# Mutations in a minibinder against histidine-containing phosphotransfer protein 4-like

The target is histidine-containing phosphotransfer protein 4-like from Anacardiaceae, or possibly one domain of it.

Target sequence: MVGITLEQQLRNLLRSLHDQGILDLNFENVRRARARWDSQCLIEAVTALIDDLDVSMAETAGLMNLDEPELDYETLDCYIHQLQERSASIGGCRMVVACRNSQQAIDAKDKARCVETFEQVKQEYQTLRDALNNFLQLERYIMAYENRRNGAQGSA

Starting binder sequence: SMSEEEGLEELEDAEGFAKFYVDILASLALRLAEAAGTEEALEEALRVIRRAKEKGARILRAAVEYVKEEMQ

Modelled complex:
């Protein structure tokens, strides 16, 4: 049974993500700008964001795993702040809250709490990452469908 | 037709997206160059940043043209 357009599937996905608090109105503002340029720029930006966050997460995890008596709290603060800022820019409010909790542990220089709160950051990032990848999959399908339709009209 | 207030909002949205685009690509490019640790990687990162800034500028110009068309 096929009764849902790709556009409806995308709207359903975004509604679900918003209801779960995974992506908020900031992401909708980013998507709304799509009409002034094609969806390629949006796909490229979200892809680059995921790549950047993947690198930041790996680097932060490395700092949390150091076999040292104390963590490098100054560098951790910088990385967690960057994770928070990037997540906020895309509307990842649950991720932002997790990063804020991690920053509180870093400010307290409490190694055990830093490790514990970073586990929550990892969980929330996986949720956000999965959501953004689902979004990208639908956007790519919509763009491919529109390109085939427009190309067929223009070639005759 | 688009009002003056709607036009300003569209331009603010485009500026926000262009900044978001440039910041993300530049951040990723610099991280990759730092991980590689070579002059070749740094030069590539600078090329990526330059091209990202050029594309950001095109986004803003396209937004200005769009608003001008819609406000006529």
């Amino acid at each position: 049974m096929v009764g849902i357009t790709l556009e409806q599937q995308l709207r359903n996905l975004l509604r679900s993500l918003h209801d779960q608090g995974i992506l908020d109105l900031n992401f909708e503002n980013v998507r709304r700008a799509r009409a002034r340029w094609d969806s390629q720029c949006l796909i490229e930006a979200v892809t680059a964001l995921i790549d950047d966050l993947d690198v930041s997460m790996a680097e932060t995890a490395g700092l949390m795993n150091l076999d040292e008596p104390e963590l490098d709290y100054e560098t951790l603060d910088c990385y967690i702040h960057q994770l928070q800022e990037r997540s906020a820019s895309i509307g990842g409010c649950r991720m932002v809250v997790a990063c804020r909790n991690s920053q509180q542990a870093i400010d307290a220089k409490d190694k055990a709490r830093c490790v514990e709160t970073f586990e929550q950051v990892k969980q929330e990032y996986q949720t956000l990452r999965d959501a953004l990848n689902n979004f990208l999959q639908l956007e790519r399908y919509i763009m491919a469908y529109e390109n085939r339709r427009n190309g067929a009209q223009g070639s005759a | 037709s688009m009002s003056e207030e709607e036009g300003l909002e569209e331009l603010e949205d485009a500026e926000g997206f262009a900044k978001f685009y440039v910041d993300i690509l530049a951040s990723l490019a610099l991280r990759l160059a730092e991980a590689a640790g070579t002059e070749e990687a740094l030069e590539e990162a600078l090329r990526v940043i330059r091209r990202a800034k050029e594309k950001g500028a095109r986004i803003l110009r396209a937004a200005v043209e769009y608003v001008k068309e819609e406000m006529q």

All structures and all effects on binding described here come from computation, not measurement.

1. Ile24→Trp is predicted to bind worse than the starting design, our first reference. On the binder's first helix, Ile24 rests against target Ala48, Leu49 and Arg86. With tryptophan there, the complex cannot be modelled reliably, so we can only infer that the indole is too bulky for the site.

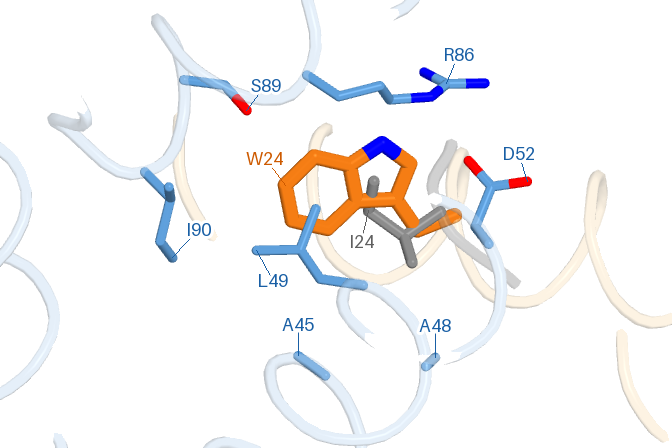
Ile24→Trp, with the old side chain in gray, the new one in orange and target residues, including Ala48, Leu49 and Arg86, in blue. Throughout, dashed lines are the polar contacts of just the one model drawn; some don't hold up in repeat predictions, and the text doesn't count them.

2. Phe20→Ser underperforms badly in silico. The reference's phenyl ring lies against target Ala45, Ser89 and Ile90, whereas the variant has no well-defined binding mode. A small hydroxyl side chain presumably leaves this largely nonpolar patch uncovered.

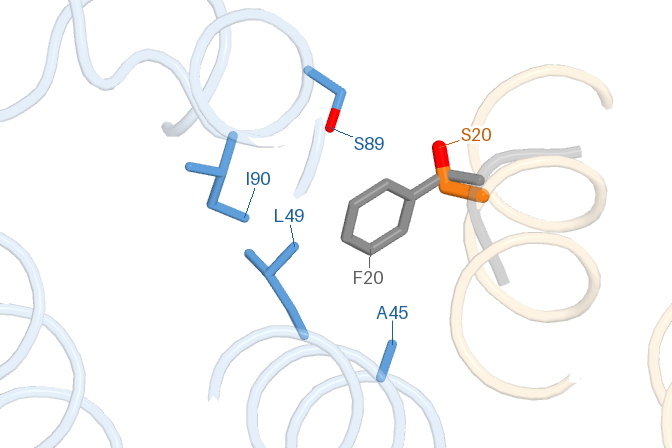
Phe20→Ser, laid onto the reference's pose, with target Ala45, Leu49, Ser89 and Ile90.

3. Tyr21→Ile is a much poorer predicted binder. Tyr21 does two jobs, hydrogen-bonding to target Glu44 and packing against Ala45. The variant's placement is uncertain, but isoleucine has neither the ring nor the hydroxyl, and either loss could matter.

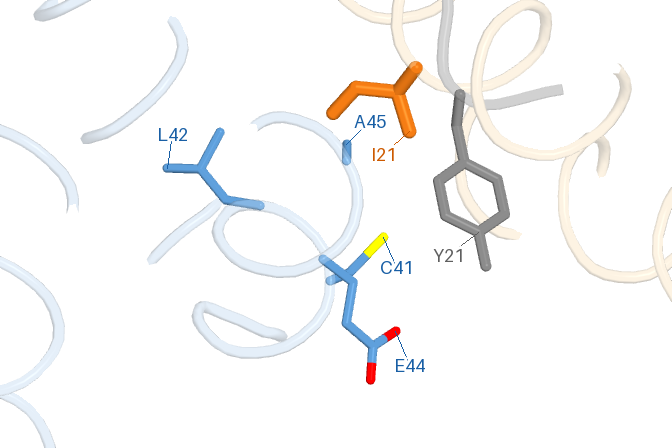
Tyr21→Ile beside target Cys41, Leu42, Glu44 and Ala45.

4. Phe17→Ala is predicted to destabilize the complex severely. Phe17 nestles among target Val30, Trp37, Cys41, Leu42 and Ala45. A methyl group would leave most of that hydrophobic pocket empty, which may be why the variant does not dock convincingly.

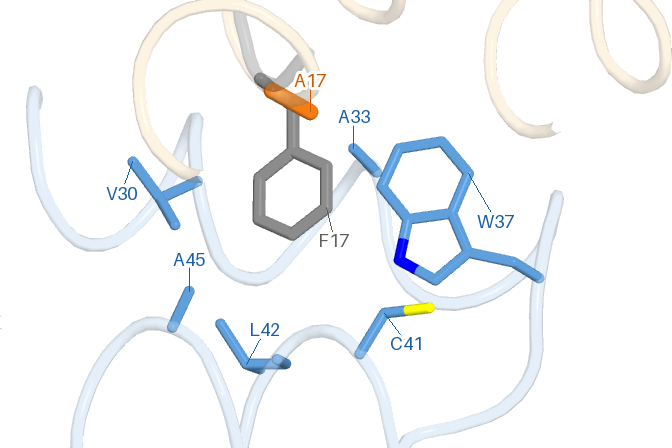
Phe17→Ala, superimposed on the reference's pose, among target Val30, Trp37, Cys41, Leu42 and Ala45.

5. Ala14→Val + Arg31→Thr is predicted to impair binding greatly. In the reference, Ala14 sits against target Trp37, while binder Arg31 forms salt bridges with target Asp52 and Glu59, hydrogen-bonds to Ser56 and Gln82, and leans on Val55. The variant gives no trustworthy structure. Threonine lacks the charge and reach for that network, but valine might also crowd Trp37, so the blame cannot be assigned.

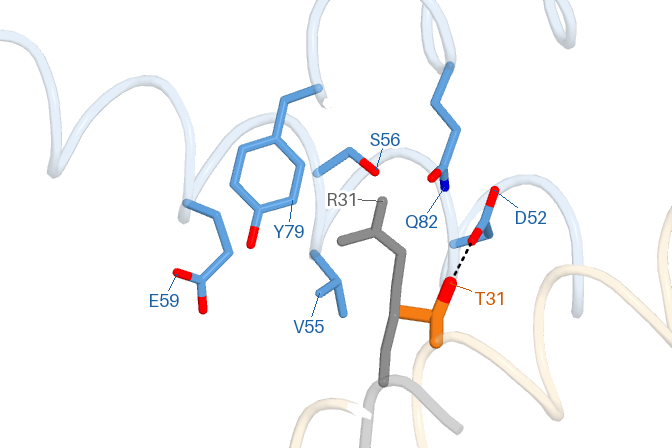
Arg31→Thr with target Asp52, Val55, Ser56, Glu59 and Gln82.

6. Phe17→Ile + Ile24→Ala is predicted to bind far worse, so the starting design remains the reference. The pair removes the ring from the target's Val30 and Trp37 pocket and shortens the side chain facing its Ala48 and Leu49. The new contacts are unclear. Variant 4 makes the lost ring a suspect, although neither mutation is tested alone.

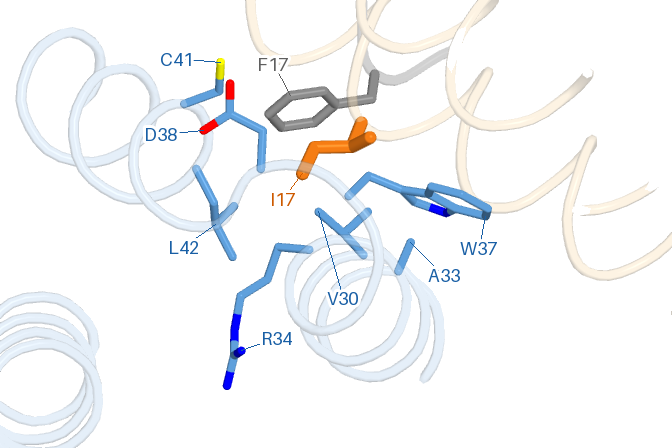
Phe17→Ile among target Val30, Ala33, Trp37, Cys41 and Leu42.

7. Leu28→Asn outperforms the reference by a wide margin in silico and replaces it. Leucine lies against target Ala48, Asp51 and Asp52. Asparagine still packs against Ala48 and Asp52 and adds hydrogen bonds to both aspartates, while binder Leu25 picks up target Ala45. In this background, an amide that donates hydrogen bonds seems to suit the acidic patch.

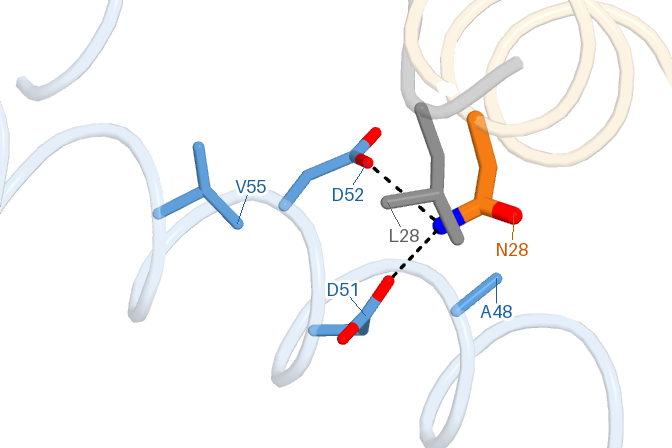
Leu28→Asn facing target Ala48, Asp51, Asp52 and Val55.

8. Ser27→Gly leaves predicted binding about the same and is not kept. The serine hydrogen-bonds to target Asp52 and Arg86, which glycine only grazes. Those bonds apparently bring little net benefit, perhaps because water can satisfy the same groups.

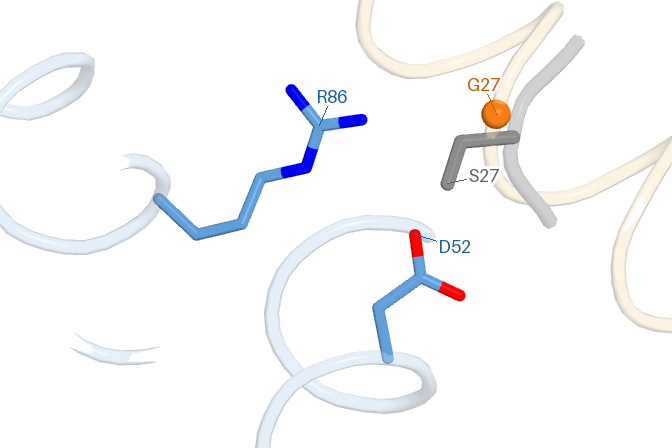
Ser27→Gly next to target Asp52 and Arg86.

9. Leu25→Ile performs on a par with the reference in silico, so leucine stays. Packing shifts from target Ala45 to Glu44, and binder Ser27 loses its hydrogen bond to target Arg86. Either aliphatic shape seems acceptable, and the Ser27 bond again looks dispensable.

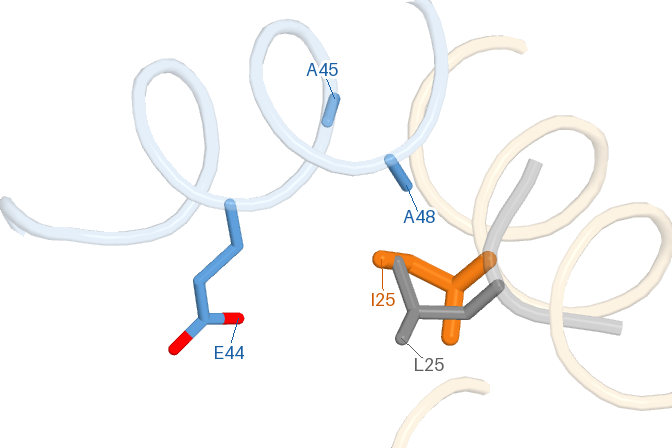
Leu25→Ile near target Glu44, Ala45 and Ala48.

10. Ile24→Ser is predicted to improve binding and joins Asn28 in the new reference. Isoleucine by now touches target Ala45, Ala48 and Leu49, and serine keeps only Ala45, so the contacts do not explain the gain. Given the tryptophan result, a smaller residue may let the helix seat more comfortably.

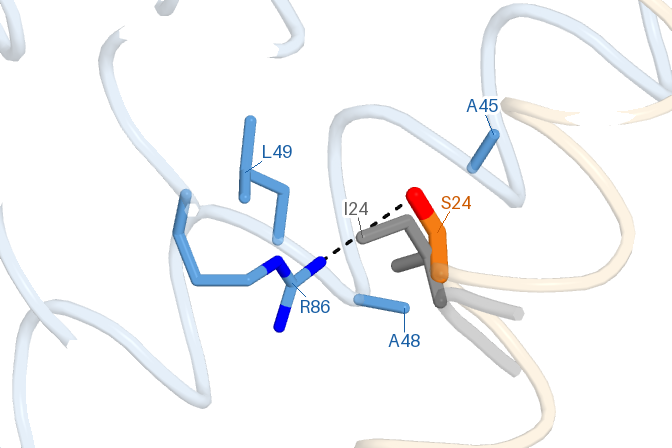
Ile24→Ser opposite target Ala45, Ala48, Leu49 and Arg86.

11. Tyr66→Gln makes no appreciable difference to predicted binding, and the reference stands. From the binder's second helix, Tyr66 lies against target Arg36 and hydrogen-bonds to it, whereas glutamine scarcely reaches it. The interaction is probably peripheral.

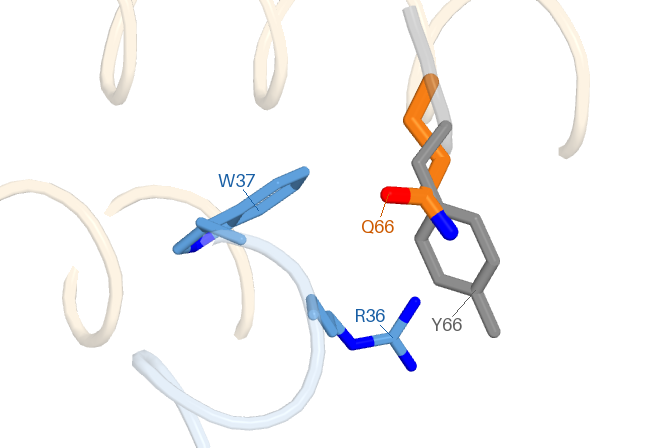
Tyr66→Gln with target Arg36 and Trp37.

12. Phe20→Leu + Ala62→Thr gives a poorer predicted binder and is set aside. Phe20 spans target Ala45, Val46, Leu49, Ser89 and Ile90, but leucine retains only Ile90. Binder residue 62 merely trades a glancing contact with target Trp37 for one with Arg36. The lost aromatic packing is the likelier cause, though it is not isolated here.

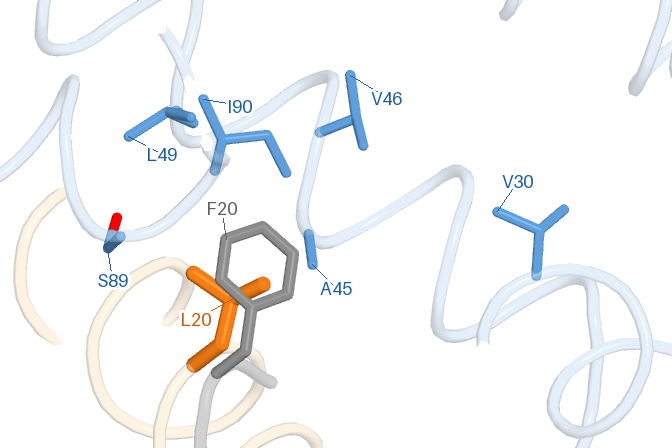
Phe20→Leu amid target Ala45, Val46, Leu49, Ser89 and Ile90.

13. Asn28→Leu + Glu34→Arg is predicted to stabilize the complex, and both mutations are carried forward. The restored leucine gives up the hydrogen bonds to target Asp51 and Asp52 and packs against them and Ala48. Elsewhere, binder Phe20 gains packing with target Val30, binder Ser27 gains it with target Arg86, and binder Arg31 shifts its packing from target Asp52 to Ser56. Residue 34 makes no lasting target contact in either form, though a positive charge could complement the acidic patch from a distance. Since variant 7 strongly favors asparagine, either Arg34 outweighs its loss or the preference changes once Ser24 is present. The contacts do not settle which.

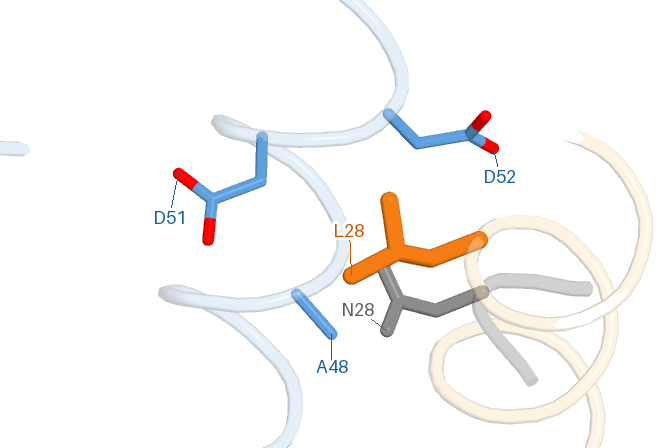
Asn28→Leu against target Ala48, Asp51 and Asp52.

14. Glu10→Asp + Arg31→Pro heavily underperforms the reference in silico. Aspartate preserves the salt bridge to target Arg36, though not glutamate's packing against it. Proline loses all of arginine's contacts with target Asp52, Val55, Ser56, Glu59 and Gln82. Binder Phe20 also lets go of target Leu49, and binder Ser27 loses its hydrogen bond to target Asp52. The missing network and a proline-distorted helix are plausible causes, but Asp10 may contribute.

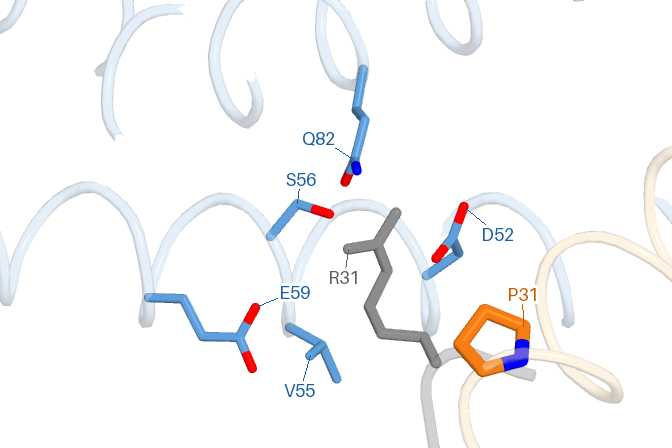
Arg31→Pro alongside target Asp52, Val55, Ser56, Glu59 and Gln82.

15. Phe20→Tyr is predicted to bind much worse. The ring still meets target Val30, Ala45, Ser89 and Ile90 but loses Val46 and Leu49, while binder Arg31 regains packing with target Asp52. The only addition is a hydroxyl, which is probably costly to bury without a partner and pushes the ring off its best position.

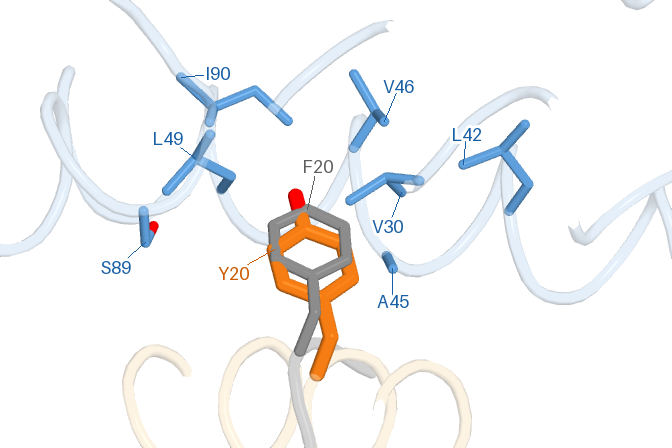
Phe20→Tyr surrounded by target Val30, Ala45, Val46, Leu49, Ser89 and Ile90.

16. Phe17→Tyr + Ile59→Thr is predicted to impair binding sharply. Tyrosine keeps the packing with target Val30, Ala33 and Leu42 and hydrogen-bonds to the backbone of Asp38 and Leu42, but loses Trp37 and Cys41. On the binder's second helix, Thr59 touches target Trp37 as isoleucine does. Both mutations may thin the nonpolar cover around that tryptophan, and the new hydrogen bonds evidently do not compensate.

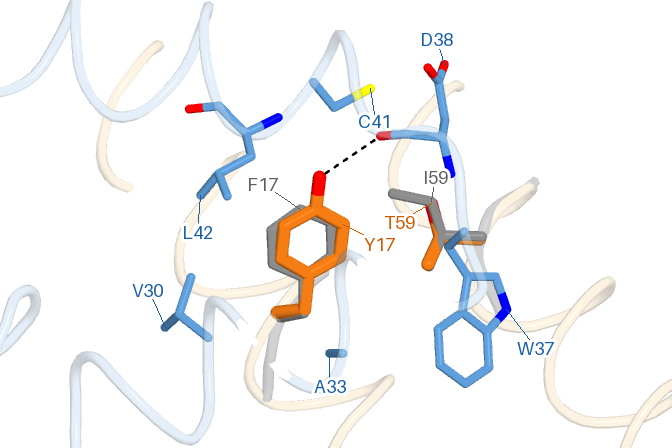
Phe17→Tyr + Ile59→Thr with target Val30, Ala33, Trp37, Asp38, Cys41 and Leu42.

The best design overall is variant 13, which differs from the start by Ile24→Ser + Glu34→Arg, position 28 having returned to leucine. It is predicted to bind far better than the start, and its interface is modelled with confidence.

Final binder sequence: SMSEEEGLEELEDAEGFAKFYVDSLASLALRLARAAGTEEALEEALRVIRRAKEKGARILRAAVEYVKEEMQ

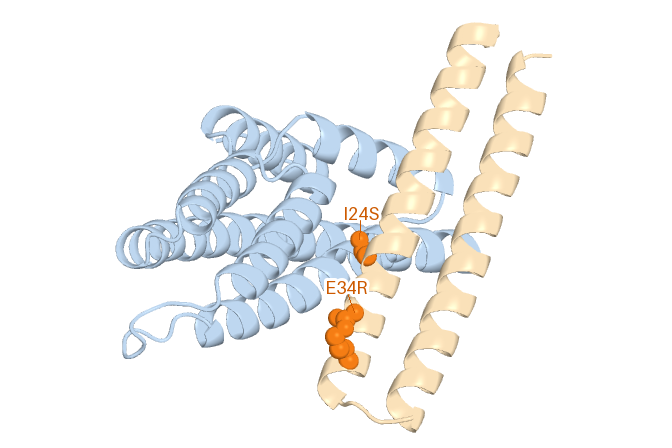
The whole final complex, with the target in pale blue, the binder in pale orange and the side chains that differ from the start as orange spheres.

For this target, the predictions favor a helix anchored by three aromatic residues. Binder Phe17 fills the pocket around target Val30, Trp37 and Leu42, binder Phe20 covers the patch around target Leu49 and Ile90, and binder Tyr21 adds a hydrogen bond to target Glu44. Further along, they appear to favor a long, positive side chain at binder position 31 to reach target Asp52 and Glu59, although Arg31 is only mutated in pairs.

At binder position 24, small serine is preferred to isoleucine or tryptophan. Position 28 may depend on context, with asparagine favored alongside Ile24, and leucine doing well alongside Ser24 and Arg34. Positions 25, 27 and 66 tolerate the mutations tried. The predictions argue against shrinking the aromatic anchors, adding bulk at 24 or putting a hydroxyl at 20, and, less directly, against tyrosine at 17 and proline at 31.